Substitutions in a nanobody against a mycobacterial DUF732 protein

The starting design was a 126-residue nanobody modelled against a mostly helical surface of a DUF732 domain-containing protein from an unclassified Mycobacterium. All structures and binding outcomes here were computer predictions, not measurements.

Target sequence, possibly a single domain: MFTNRFTKSIAATALAAGTLGLATIVGTGAAQAESVDDSFVTTLAQAGIPQIKPEFEIMAGHAVCQNLDEGTTNPDRVLASFVAKRVFATYEQNRAMIVASMTAYCPQYLPQLHS

Starting nanobody: EVQLVESGGGLVQPGGSLRLSCAASGRTFSSLNMAWYRQAPGKGRELVAGIDTDGDTYYADSVKGRFTISRDNAKNTLYLQMNSLRPEDTAVYYCAASLPLPYPVLGVTRKNADYWGQGTLVTVSS

Numbering ran sequentially along each chain. The binder's CDR3 laid Y103, V105 and L106 across a largely hydrophobic target patch that included A60, A63, V64, F82 and V87. In CDR2, D52, D54 and D56 formed salt bridges with target K85, while binder Y37 and R110 hydrogen-bonded to target E70. Each mutant was built on, and compared with, the best design so far, called the template.

Y58T replaced a CDR2 tyrosine that only grazed target T72. According to the prediction, it made the binder better at holding the target, and it was kept. The threonine lightly brushed target T72 and R77. Binder V105 gained target V87 and binder L106 gained target N67, while binder L101 left target M59. The benefit may have come from CDR3 resettling.

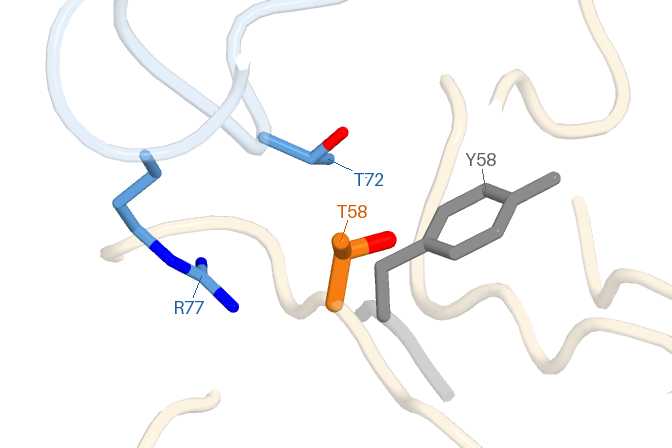
Y58T beside target T72 and R77, with the old side chain gray, the new one orange and target residues blue. These views use one predicted model apiece and draw its polar contacts as dashes; the text counts only contacts that most of the models share.

T58R/R110D changed that threonine and an arginine that held target E70 by a salt bridge and a backbone hydrogen bond. Binding was expected to fall far below that of the template, which stayed in place. No reliable pose emerged. An aspartate could have repelled target E70, and an arginine target R77, but the two effects were not separated.

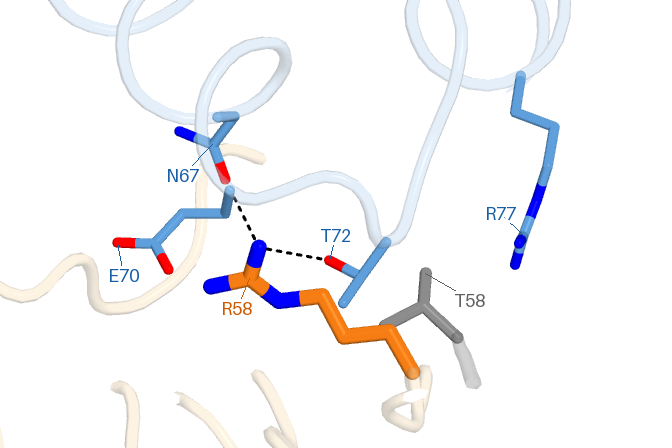
T58R with target N67, E70, T72 and R77.

T109S removed a methyl group from a CDR3 residue resting against target Q66, N67 and E70. The complex was predicted to form much less readily, and the mutant was set aside. It could not be placed with confidence, so no contacts explained why so small a change cost so much.

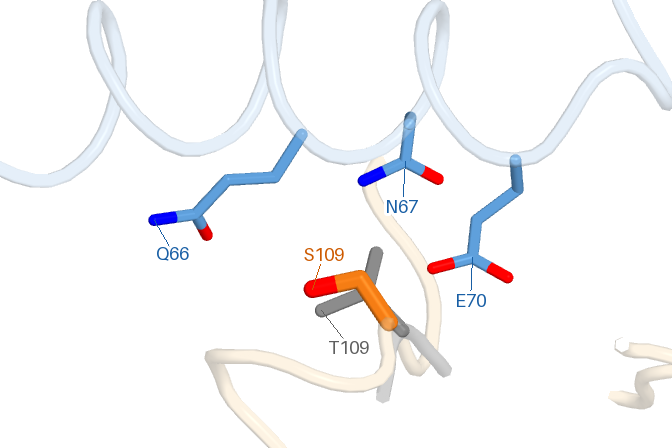
T109S with target Q66, N67 and E70.

D54G/R110P replaced the salt-bridge partners of target K85 and E70, respectively. With both applied, modelled contact with the target weakened greatly, and neither was kept. The binding position became uncertain. Proline has no backbone NH to offer target E70, although the glycine or the lost charges could also have been responsible.

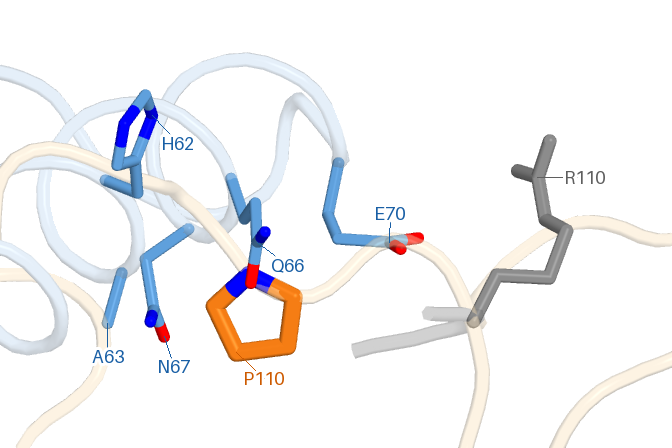
R110P laid onto the earlier design's pose, with target H62, A63, Q66, N67 and E70.

D54L/L106I altered the same aspartate, paired with target K85, and a leucine lying against target A63, V64, N67 and F82. The change was predicted to hurt binding badly and was dropped. There was no dependable pose to inspect. Either the missing charge or a poor fit of the beta-branched isoleucine was a plausible cause.

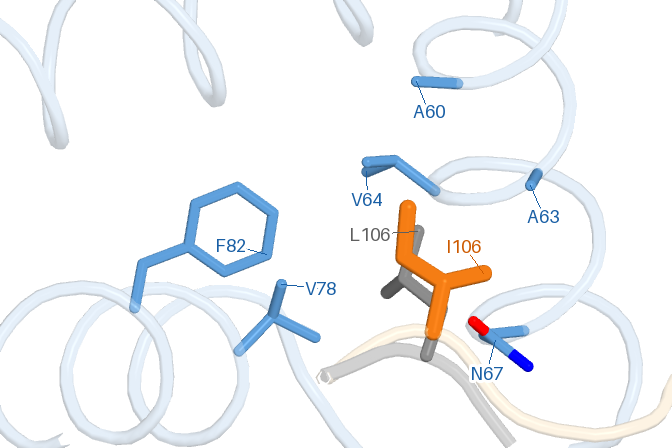
L106I with target A60, A63, V64, N67, V78 and F82.

G107F added a ring to a CDR3 glycine whose backbone hydrogen-bonded to target N67. In predicted binding, this mutant outperformed the template and replaced it. The backbone bond persisted, the ring found no steady partner, and binder V105 lost target V87. The contacts did not explain the gain, though replacing glycine may have stiffened the loop.

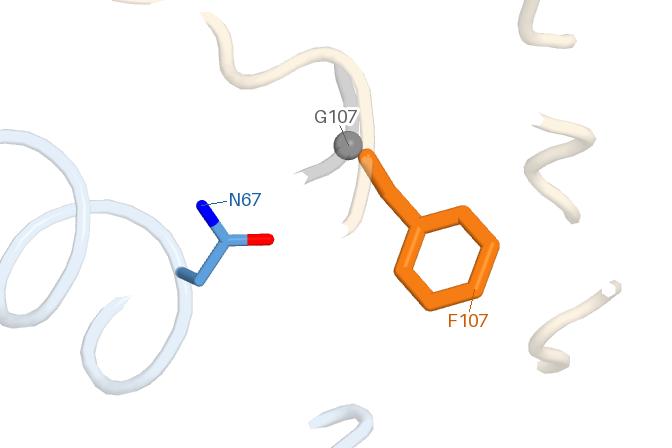
G107F with target N67.

D52W enlarged a CDR2 aspartate that had no consistent target contact in this template. The prediction made the binder far worse at holding the target, so the aspartate stayed. The mutant had no well-defined placement. Tryptophan may have been too bulky here, or may have weakened the acidic cluster facing target K85.

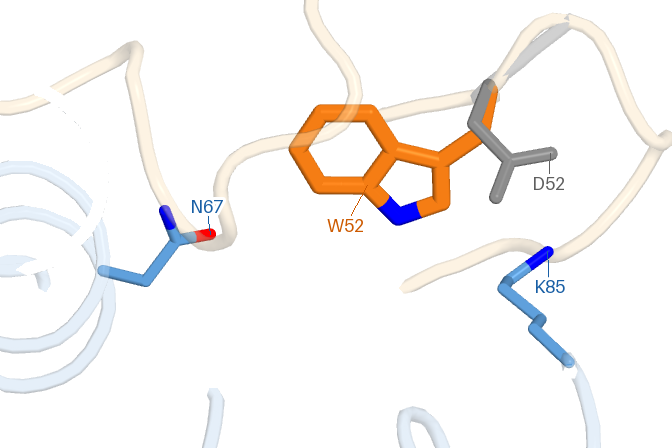
D52W laid onto the earlier design's pose, with target N67 and K85.

F107W/D114A changed the phenylalanine bonded through its backbone to target N67, along with a CDR3 aspartate lacking any steady target contact. Binding was expected to increase, and both substitutions were carried forward. W107 kept the backbone bond and leaned on target T73 and R77, while A114 remained unengaged. The binder's T57 backbone and T58 gained hydrogen bonds to target R77, and binder K64 no longer held its positive charge near that arginine. Binder Y103 lost target F88. The larger ring seemed the likelier contributor, but it was not tested alone.

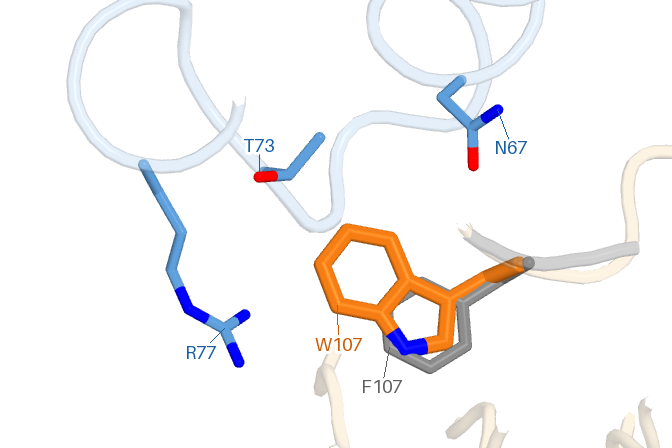
F107W with target N67, T73 and R77.

Y103L/L106Y swapped two CDR3 side chains, a tyrosine then touching target F56, M59 and A60 and a leucine touching target N67, V78 and F82. Upon the swap, the complex was predicted to form less readily, and the template stood. L103 met target A60, F82 and V87. Y106 covered target A60, A63, V64, N67 and F82 and hydrogen-bonded to the A60 backbone. Binder P102 gained target M59, and the binder's P104 backbone bonded to target K85. Losing the ring at 103, or burying a hydroxyl at 106, may have outweighed these additions.

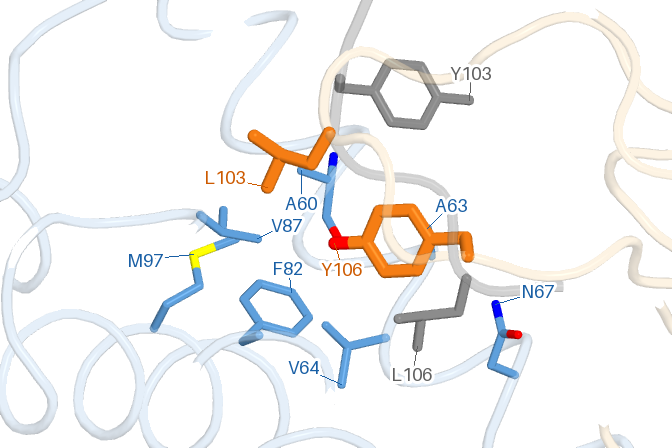
Y103L/L106Y with target A60, A63, V64, N67, F82, V87 and M97.

L106Q put an amide in place of the leucine against target N67, V78 and F82. When it was applied, computed contact with the target weakened sharply, and the mutant was discarded. Glutamine only skimmed target N67 and F82, and binder Y103 lost target F56. A flexible polar side chain probably suited this mostly nonpolar surface poorly.

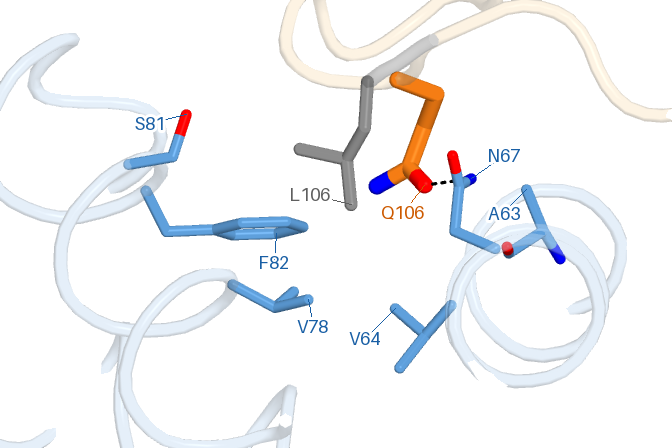
L106Q with target A63, V64, N67, V78, S81 and F82.

L106F exchanged the same leucine, still on target N67, V78 and F82, for an aromatic residue. The change helped predicted binding and entered the template. F106 spread over target A60, A63, V64, N67 and F82. Binder P102 gained target M59 and A60, and binder T58 hydrogen-bonded to target T72. The ring probably filled the patch more fully than leucine, without tyrosine's hydroxyl to accommodate.

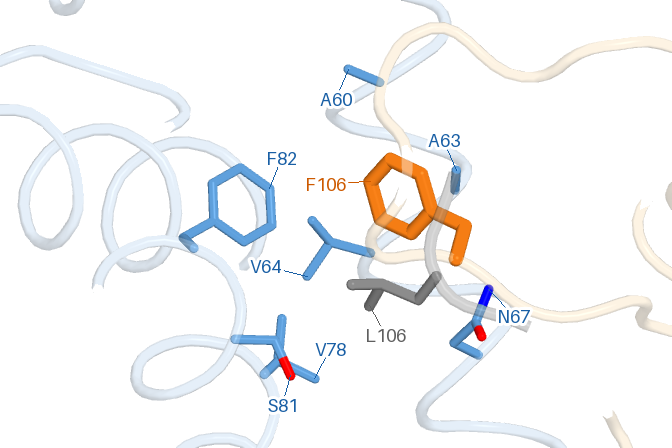
L106F with target A60, A63, V64, N67, V78, S81 and F82.

P104F/V105P replaced a proline whose backbone bonded to target K85 and a valine seated on target S81, F82 and K85. The mutant underperformed the template by a wide margin in predicted binding and was not kept. The pose shifted, with F104 taking the patch formerly held by binder F106, which moved to target S81 and K85. P105 touched target V87. Binder T57 and T58 lost their respective bonds to target R77 and T72, binder P102 left target M59, and binder K64 again approached target R77. Moving the proline and adding a competing ring may have pulled the loop out of register.

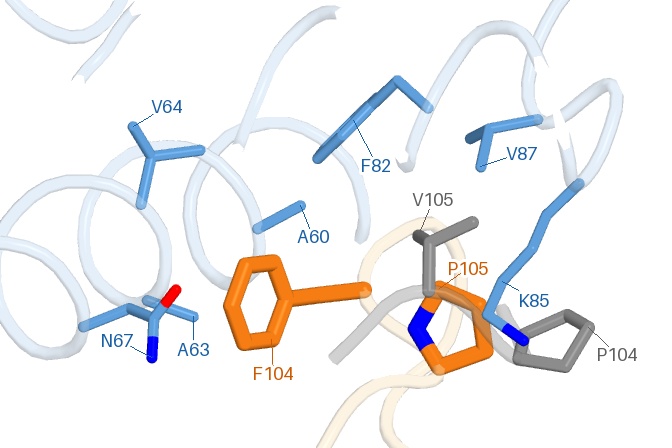
P104F/V105P, with the old binder laid onto the new pose beside target A60, A63, V64, N67, F82, K85 and V87.

T109S/R110S shortened the threonine against target Q66, N67 and E70 and the arginine salt-bridged to target E70. According to the prediction, the pair made the binder better at holding the target, and it was adopted. S109 retained target Q66 and E70. S110 kept the backbone bond to target E70 and traded the salt bridge for a hydrogen bond, while binder W107 renewed its contact with target T73. Since T109S alone had fared very poorly on an earlier template, its effect apparently depended on the neighbouring serine or on the intervening substitutions.

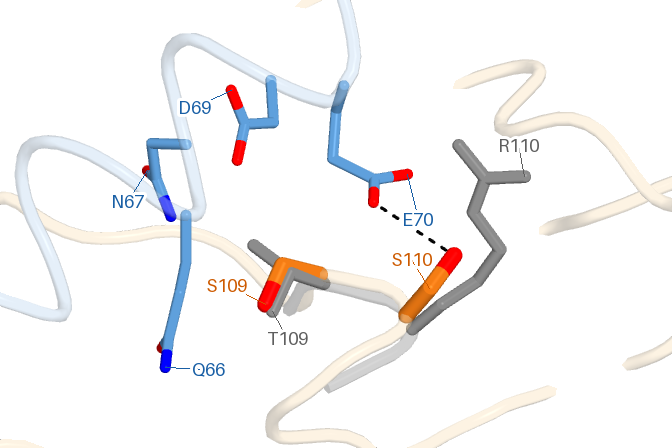
T109S/R110S with target Q66, N67, D69 and E70.

Y103A removed a side chain that now lay against target F56, E57, A60, V87 and F88 and hydrogen-bonded to E57. Binding was expected to decrease steeply, so tyrosine was retained. Alanine made no lasting contact, binder T58 lost its bond to target T72, and binder W107 left target R77. The tyrosine probably anchored this end of the loop.

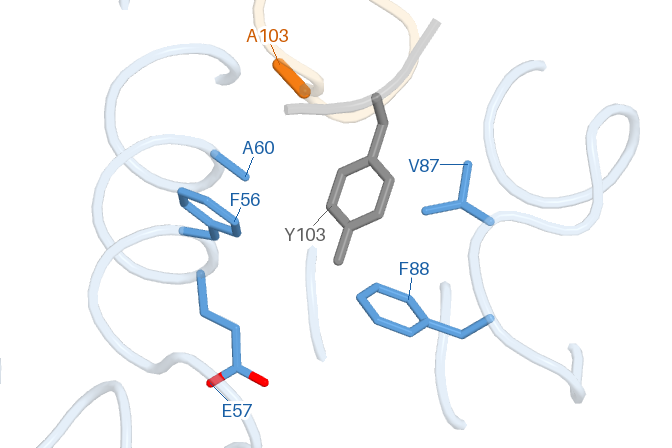
Y103A with target F56, E57, A60, V87 and F88.

F106M substituted a flexible chain for the ring covering target A60, A63, V64, N67 and F82. The complex was predicted to form far less readily, and the template was unchanged. Methionine reached only target A63, V64 and F82. Binder W107 gained packing on target N67, but binder P102 left target A60, and binder Y103 and P104 lost their bonds to target E57 and K85. Hydrophobicity alone seemed insufficient, perhaps because the rigid ring also braced its neighbours.

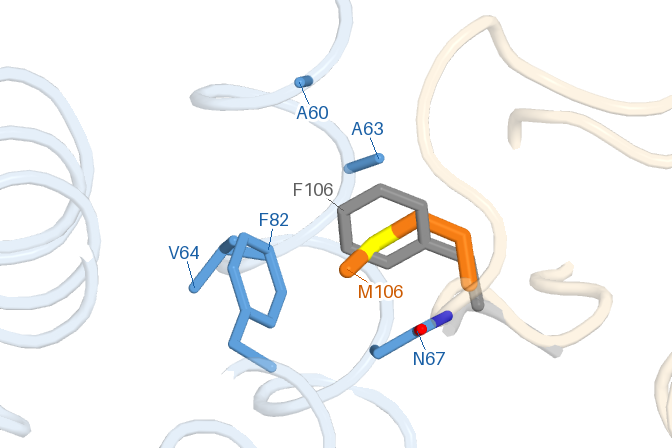
F106M with target A60, A63, V64, N67 and F82.

The best design overall carried Y58T/L106F/G107W/T109S/R110S/D114A. It was predicted to bind far better than the starting nanobody, with a confidently modelled interface.

Final nanobody: EVQLVESGGGLVQPGGSLRLSCAASGRTFSSLNMAWYRQAPGKGRELVAGIDTDGDTTYADSVKGRFTISRDNAKNTLYLQMNSLRPEDTAVYYCAASLPLPYPVFWVSSKNAAYWGQGTLVTVSS

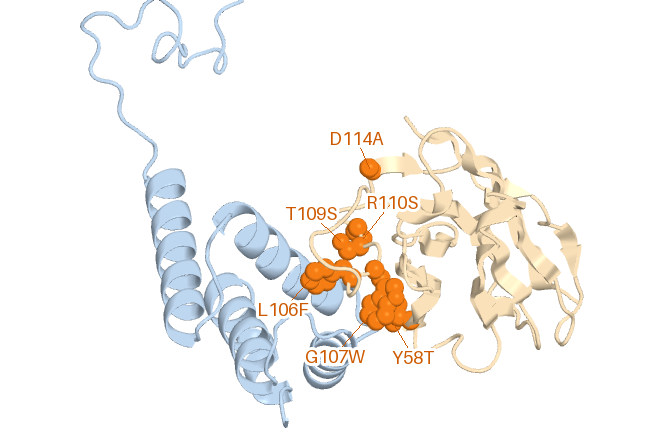
The final complex, with the target pale blue, the binder pale orange and side chains that differ from the start as orange spheres.

The predictions favored an interface carried by CDR3 aromatics: tyrosine at 103 beside target F56 and E57, phenylalanine at 106 on the target's A60, A63, V64 and F82 patch, and a large ring at 107 with its backbone bonded to target N67. Around these, they favored threonine at binder 58 near target T72 and R77, and aspartates at binder 52, 54 and 56 facing target K85, although these acids were not cleanly tested one by one. Serines at binder 109 and 110, taken together, suited target Q66 and E70 without a salt bridge. The predictions disfavored truncating binder 103, glutamine or methionine at 106, and tryptophan at 52. On the evidence of paired substitutions only, they also argued against moving the binder's proline from 104 to 105, removing the acid at 54, and placing aspartate or proline at 110.